Researcher: The target is a tetratricopeptide repeat protein from an uncultured Acetatifactor species: MGKAVDWFQKAAQQGIVKAMYNLAVMYYNGDGMPTDMKAAYTWFEQAANRNHVKAQYKCAEMLYNGDVPKNREQARMWLQRVASQDADLELQWKARAILSRSEM

The starting binder is this minibinder: SIRQRIHELVAEIAEAPIRIFKDPGISAEEKKALKKLGKEYNGAMALLEKVQQEPGKGQPSEEKYRKIFEMLQKIKSRLEELEEAVRRESQ

Predicted complex (target, then binder):
């Protein structure tokens, strides 16, 4: 419940993409709050829709791993967006590697 | 088959940069080369997807697959050169 969580929630609600990502990570890890994978995915998705590349990768990972109900098609769509963005070269190649395992 | 050879080649290409990124000494110039190769790879994969969705029958599809295979072989050759260069720099 701490005040740090409240600040991230307010910033995320105001559309600050980095705050959306950070809040999602807090829910994912249970940092300052109980772990909540559904809440984590919701905030990751908000950041991912605003082209936050690490959030896009995390959405794919959670859908692929079953942290939320698995959805292979949607996970692959997120990975394709990661691979096409010039924001994080290493994540681009990690996404390509995962996509290569099922692309055929 | 050419399609299976493409599948194997795609996997080799996509995994090689993961090994390269494990080297902490990778240069900005090497990262730029990886970025360029990534764009070329994306182009080859987009073309592959298009060919796979065609209601193709017979030899025209095989020729398109062969062209994609050649594109991927060039990318792989460049990645091998880059991996070798990174390895030498770390010694």
């Amino acid at each position: 419940m701490g005040k740090a969580v409240d600040w991230f929630q307010k910033a995320a609600q105001q559309g600050i993409v980095k705050a959306m990502y950070n809040l999602a990570v807090m829910y994912y890890n249970g940092d300052g709050m109980p772990t909540d994978m559904k809440a984590a995915y919701t905030w990751f998705e908000q950041a991912a829709n605003r082209n936050h590349v690490k959030a896009q990768y995390k959405c794919a990972e959670m859908l692929y791993n079953g942290d939320v109900p698995k959805n292979r098609e949607q996970a692959r769509m997120w990975l394709q967006r990661v691979a096409s963005q010039d924001a994080d070269l290493e994540l681009q190649w990690k996404a390509r590697a995962i996509l290569s395992r099922s692309e055929m | 088959s050419i399609r299976q050879r493409i599948h194997e080649l795609v996997a080799e290409i996509a995994e090689a940069p993961i090994r390269i990124f494990k080297d902490p000494g990778i240069s900005a110039e090497e990262k730029k080369a990886l970025k360029k190769l990534g764009k070329e790879y994306n182009g080859a994969m987009a073309l592959l997807e298009k060919v796979q969705q065609e209601p193709g029958k017979g030899q025209p599809s095989e020729e398109k697959y062969r062209k994609i295979f050649e594109m991927l072989q060039k990318i792989k050759s460049r990645l091998e050169e880059l991996e070798e260069a990174v390895r030498r720099e770390s010694q």

Where do they meet?

Modeller: The binder's first two helices lie around the target's Trp93. Nearby, the target offers Leu89 and Ala97 for packing, and Asp86, Glu90, Arg96 and Arg101 for polar contacts. All structures here, and all verdicts on whether binding rises, falls or holds, come from computation rather than measurement. Each mutant is compared with the parent, the best binder so far.

Researcher: What about changing the binder's alanine 14 to leucine? It sits in the first helix, against the target's Arg96 and Ala97.

Modeller: Predicted binding is about the same. Leucine also reaches the target's Trp93, but binder Val10 and Ile18 lose packing, perhaps cancelling the gain.

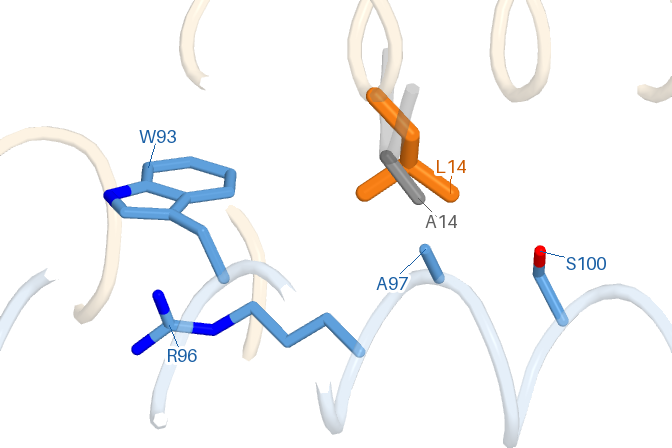
Alanine 14 to leucine near target Trp93, Arg96 and Ala97, with the old side chain gray, the new one orange and target residues blue. Throughout, dashed lines are the polar contacts of just the one model drawn; the discussion ignores those that don't recur across predictions.

Researcher: And lysine 35 to arginine, in the second helix? The lysine only grazes the target's Asp86 and Leu89.

Modeller: That is expected to help, and this mutant becomes the parent. Arginine keeps the positive charge and touches the same residues just as lightly, so the contacts don't explain the gain.

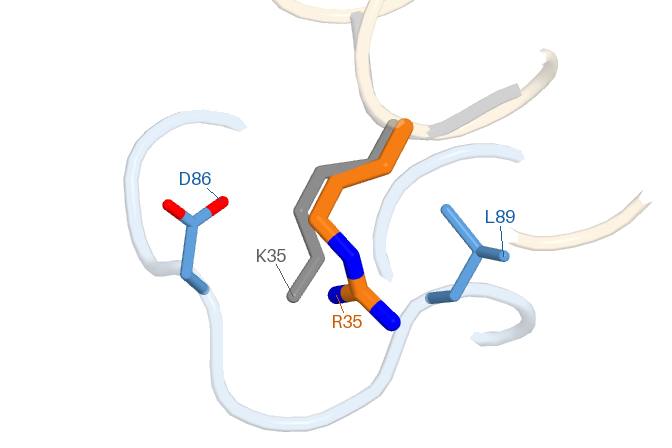
Lysine 35 to arginine beside target Asp86 and Leu89.

Researcher: Take valine 10 to methionine with phenylalanine 21 to tryptophan. The valine brushes target Ser100, while the phenylalanine rests on target Leu89, Glu90 and Trp93.

Modeller: The mutant is predicted to bind far worse, with no reliable placement on the target. Both side chains grow, so crowding is plausible, though either could be responsible.

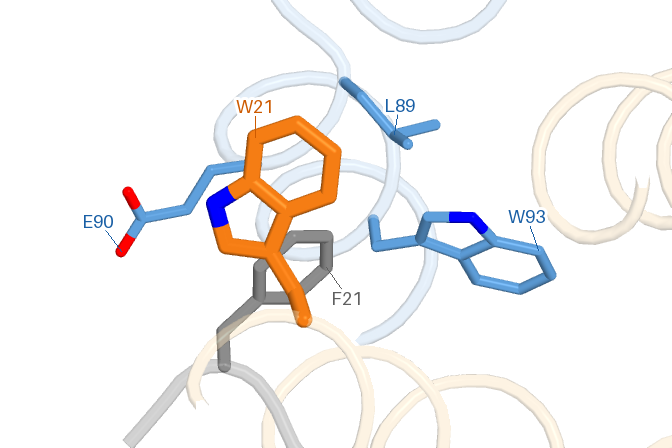
Phenylalanine 21 to tryptophan near target Leu89, Glu90 and Trp93.

Researcher: How about proline 17 to alanine with glutamine 52 to lysine? The proline lies against target Trp93, and the glutamine has no lasting partner on the target.

Modeller: Together they are expected to make little difference, so the parent stays. Alanine still meets Trp93, and the lysine forms a salt bridge with target Glu103. However, binder Phe21 and Leu34 lose contact with Trp93, and binder Lys22 nears the similarly charged target Lys94, which may offset any benefit.

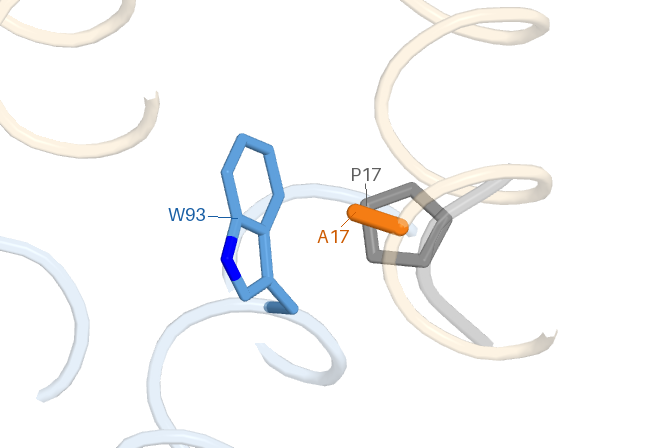
Proline 17 to alanine beside target Trp93.

Researcher: What of alanine 11 to glycine with phenylalanine 21 to tyrosine? The alanine skims target Ser100, and the ring lies on target Leu89, Glu90 and Trp93.

Modeller: This is expected to be a much weaker binder, and its position is uncertain. Glycine may loosen the helix, or tyrosine's hydroxyl may fit poorly.

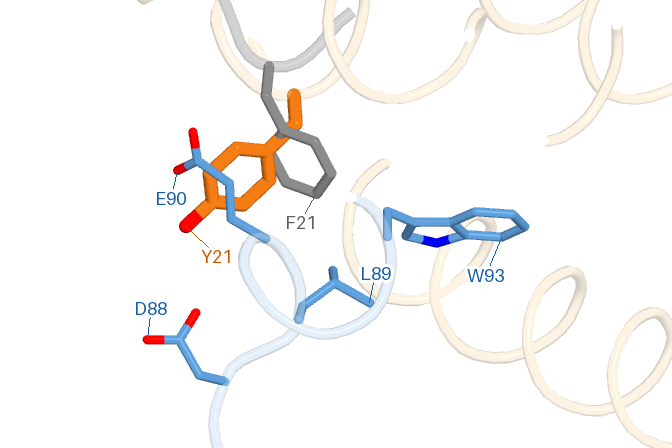
Phenylalanine 21 to tyrosine, laid onto the parent's pose, near target Leu89, Glu90 and Trp93.

Researcher: Consider proline 17 to methionine with asparagine 42 to valine. The proline touches target Trp93, and the asparagine hydrogen-bonds to target Arg96 and the backbone of target Ala83.

Modeller: The pair is expected to hurt badly. The binder shifts, with methionine still on Trp93 and valine against target Gln92, and binder Glu15 loses its salt bridge to target Arg101. Valine's side chain cannot make asparagine's hydrogen bonds, a likely cost, though methionine's bulk may contribute.

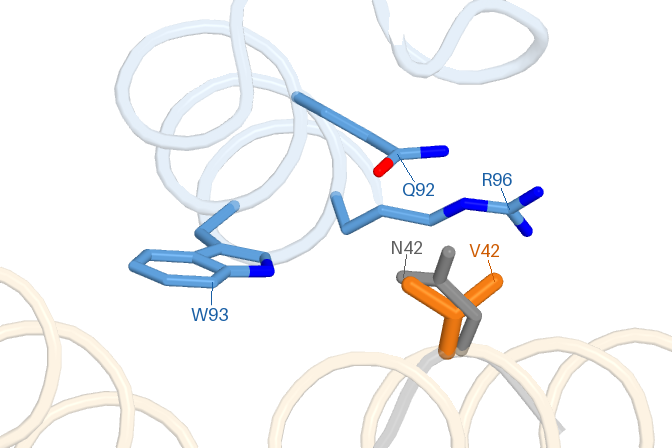
Asparagine 42 to valine near target Gln92, Trp93 and Arg96, with the old binder laid onto the new pose.

Researcher: And lysine 39 to glutamate with tyrosine 41 to serine? The lysine makes a salt bridge with target Asp86, and the tyrosine leans on target Trp93 and Arg96.

Modeller: It is predicted to bind much worse, and no dependable arrangement emerges. Glutamate could repel Asp86, while serine gives up a broad aromatic surface. Their effects can't be separated.

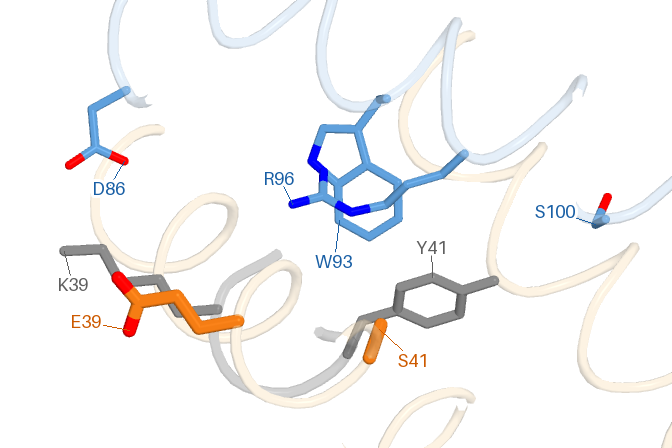
Lysine 39 to glutamate and tyrosine 41 to serine near target Asp86, Trp93 and Arg96.

Researcher: Suppose we change glutamate 15 to methionine and proline 17 to glutamate. The old residues pair with target Arg101 and touch target Trp93, respectively.

Modeller: A far weaker binder is expected, without a trustworthy pose. Methionine cannot keep the salt bridge, and a charge against the tryptophan's ring may be unwelcome.

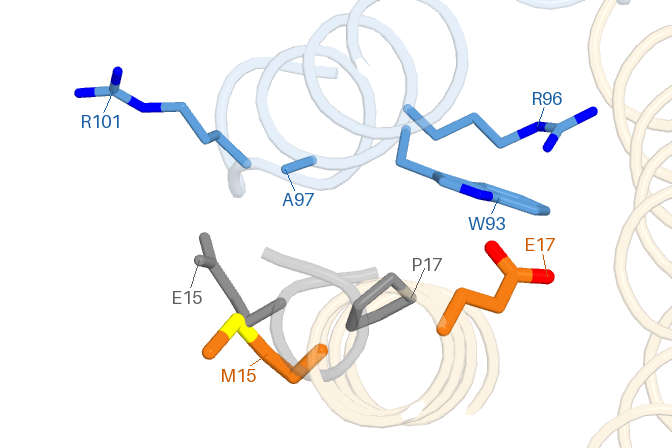
Glutamate 15 to methionine and proline 17 to glutamate near target Trp93 and Arg101.

Researcher: What about proline 17 to valine with lysine 39 to arginine, where the parent contacts target Trp93 and Asp86?

Modeller: That mutant is predicted to bind worse. Valine stays on Trp93, but the binder moves, and the arginine leaves Asp86 to graze target Arg96. Binder Ile18 also slips off Trp93. Valine's branching might be awkward here, although the arginine could equally drive the shift.

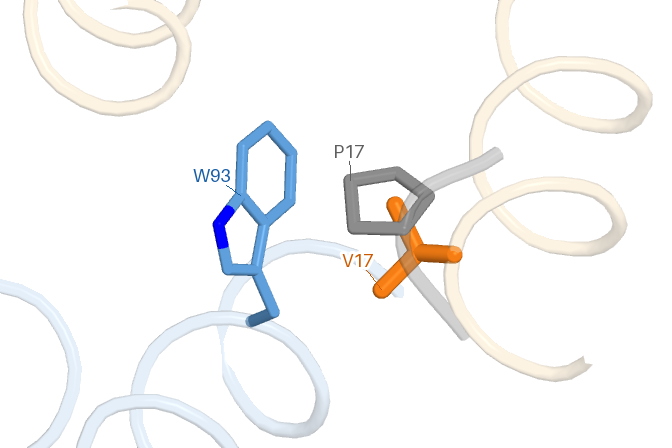
Proline 17 to valine beside target Trp93.

Researcher: And alanine 14 to isoleucine, at the spot touching target Arg96 and Ala97?

Modeller: It is expected neither to help nor to hurt. Like leucine, isoleucine reaches target Trp93 while binder Ile18 loses it, apparently trading one contact for another.

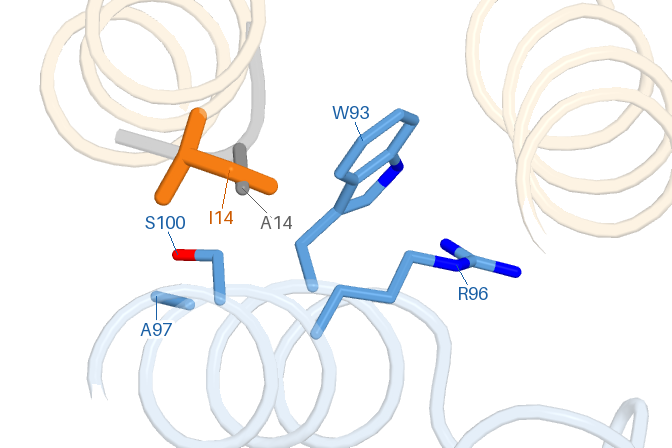
Alanine 14 to isoleucine near target Trp93, Arg96 and Ala97.

Researcher: Take valine 10 to alanine with proline 17 to alanine. The valine lightly touches target Ser100, and the proline sits on target Trp93.

Modeller: This is expected to be a stronger binder, and both changes enter the parent. The alanines keep those contacts. Binder Ala14 gains Trp93 as binder Phe21 and Leu34 lose it, and binder Lys22 pairs with target Glu90, though close to target Lys94. Small, helix-favoring residues may let the helix settle better, but neither change earns the credit alone.

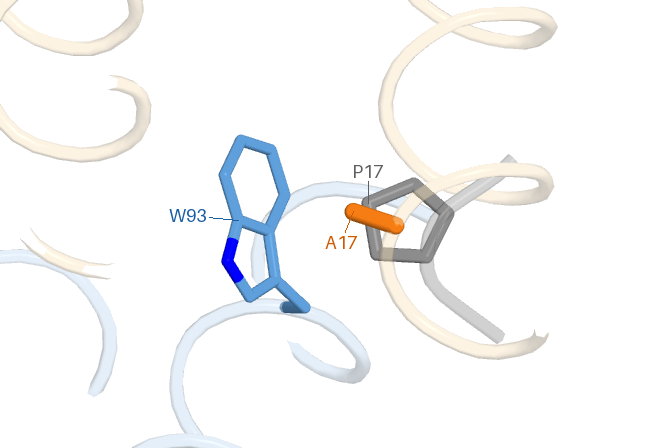
Proline 17 to alanine next to target Trp93.

Researcher: How about arginine 35 to phenylalanine with leucine 37 to glutamate? The arginine now rests on target Asp86 and Leu89, and the leucine just reaches target Trp93.

Modeller: Binding is predicted to stay about level. Both replacements keep those contacts, suggesting tolerant positions. Binder Lys39 loses its bridge to Asp86, while the backbone of binder Leu34 regains a hydrogen bond to Trp93.

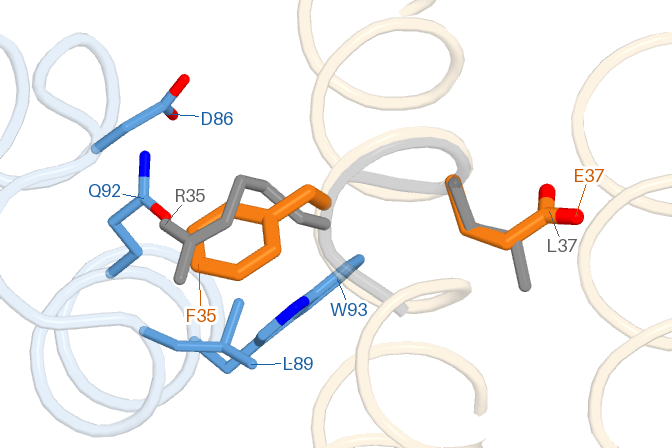
Arginine 35 to phenylalanine and leucine 37 to glutamate near target Asp86, Leu89 and Trp93.

Researcher: And alanine 11 to leucine? The alanine hardly touches target Ser100.

Modeller: No real difference is expected. Leucine covers target Ala97, Ser100 and Arg101, and binder Tyr41 gains a hydrogen bond to Ser100. There seems to be room here, but no reward for filling it.

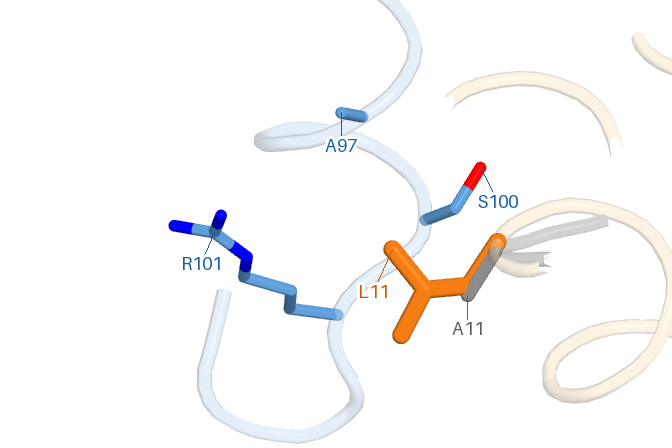
Alanine 11 to leucine near target Ala97, Ser100 and Arg101.

Researcher: What about arginine 35 to glutamate, reversing the charge that lies against target Asp86 and Leu89?

Modeller: The mutant is predicted to bind about as well as the parent. Glutamate sits near the negative Asp86 without evident cost, perhaps because water screens the charges.

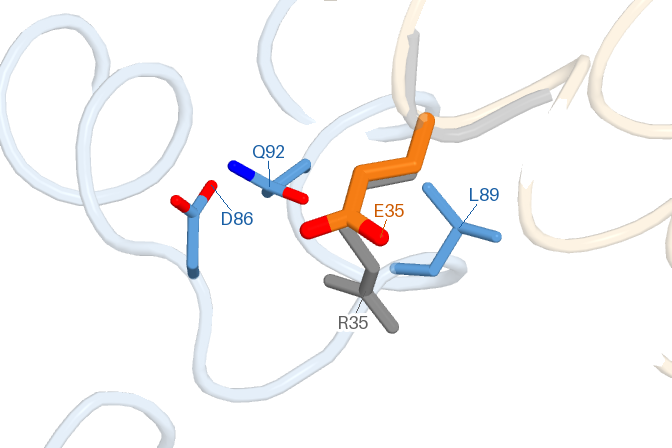
Arginine 35 to glutamate near target Asp86 and Leu89.

Researcher: Consider phenylalanine 21 to leucine with lysine 22 to arginine. The ring now touches target Leu89 and Glu90, and the lysine bridges to Glu90 near target Lys94.

Modeller: These are expected to help, and both are carried forward. Leucine keeps the ring's contacts and recovers target Trp93. Arginine retains the bridge and also packs against Glu90, still near Lys94. Elsewhere, binder Glu49 pairs with target Arg76, while binder Leu34 leaves Leu89. A smaller hydrophobic residue may fit better, but the arginine could share the credit.

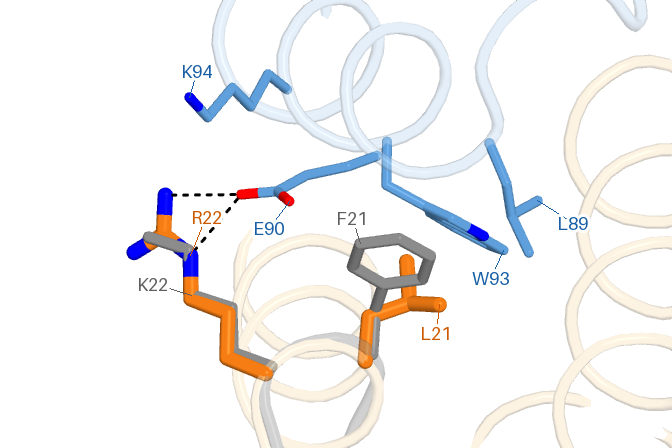
Phenylalanine 21 to leucine and lysine 22 to arginine near target Leu89, Glu90, Trp93 and Lys94.

Researcher: And alanine 14 to proline? The alanine now touches target Trp93, Arg96 and Ala97.

Modeller: Predicted binding holds roughly steady. Proline keeps those contacts, though binder His7 and Gly38 lose hydrogen bonds and binder Leu21 leaves Trp93. Proline often strains a helix, and the contacts don't explain why it is tolerated.

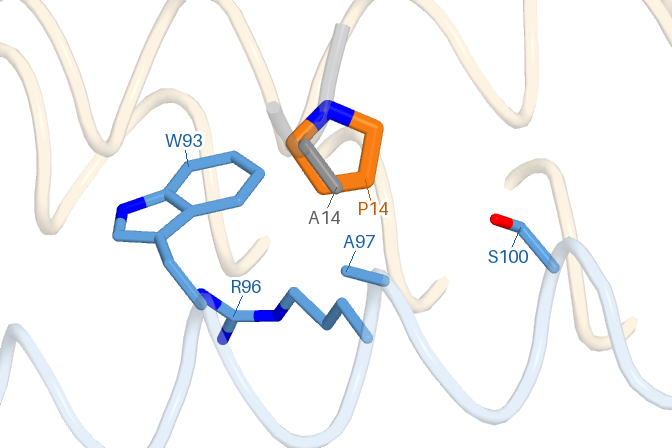
Alanine 14 to proline near target Trp93, Arg96 and Ala97.

Researcher: What about taking arginine 35 back to lysine? The arginine currently lies on target Leu89.

Modeller: It is expected to be an equally good binder, or close to it. Lysine keeps that contact, although binder Lys39 and Glu49 lose their salt bridges. Arginine's earlier advantage may depend on the surrounding sequence.

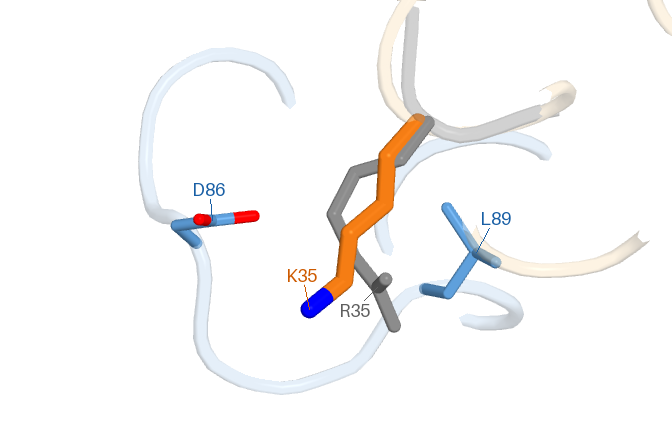
Arginine 35 to lysine beside target Asp86 and Leu89.

Researcher: And alanine 17 to isoleucine with asparagine 42 to methionine? The alanine touches target Trp93, and the asparagine hydrogen-bonds to target Ala83 and Arg96.

Modeller: That is predicted to bind far worse. Isoleucine stays on Trp93 and methionine lies against Arg96, but the asparagine's hydrogen bonds vanish, and binder Ile13, Ala14 and Leu21 each lose packing. Crowding at 17, lost polar anchoring at 42, or both could explain it.

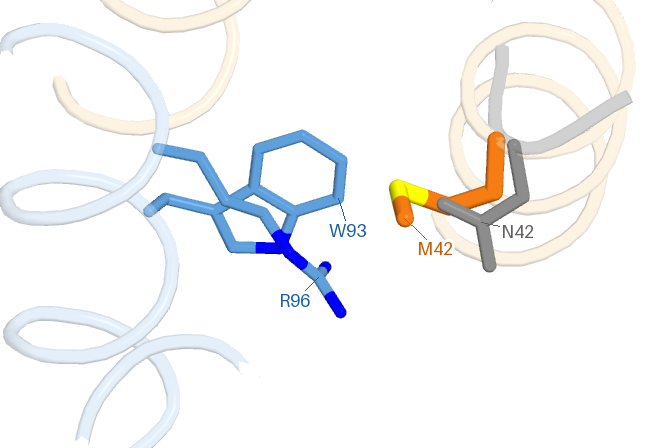
Asparagine 42 to methionine near target Trp93 and Arg96, with the old binder laid onto the new pose.

Researcher: Which design is best overall?

Modeller: The one carrying valine 10 to alanine, proline 17 to alanine, phenylalanine 21 to leucine, lysine 22 to arginine and lysine 35 to arginine. It is predicted to bind far better than the start, with a confidently modelled interface: SIRQRIHELAAEIAEAAIRILRDPGISAEEKKALRKLGKEYNGAMALLEKVQQEPGKGQPSEEKYRKIFEMLQKIKSRLEELEEAVRRESQ

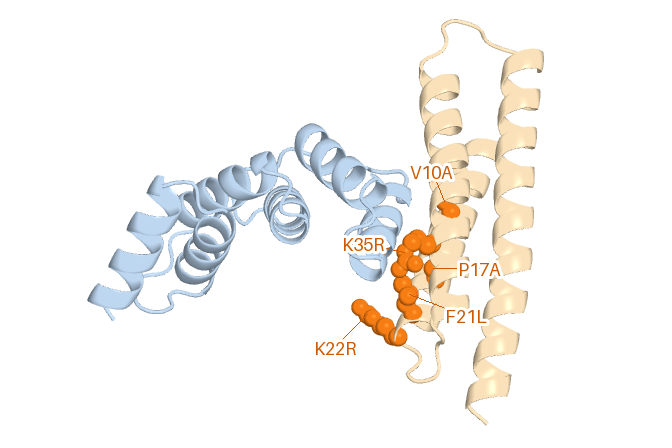
The final complex, with the target pale blue, the binder pale orange and side chains that differ from the start as orange spheres.

Researcher: What does this target want from a binder?

Modeller: The predictions favor a close hydrophobic fit around the target's Trp93, supplied by binder Ile13, Ala14, Ala17, Ile18, Leu21 and Tyr41. Around it, they favor binder Asn42 hydrogen-bonding to target Ala83 and Arg96, and positive residues at binder positions 22 and 39 facing target Glu90 and Asp86. Binder positions 14 and 35 accept varied side chains, and extra bulk at 11 or 14 brings no predicted gain.

The predictions argue against larger side chains at 17, rings bigger than phenylalanine at 21, hydrophobic replacements at 42, and an acid at 39 combined with loss of the ring at 41. Those cautions all come from paired changes, so the blame on any one residue remains an inference.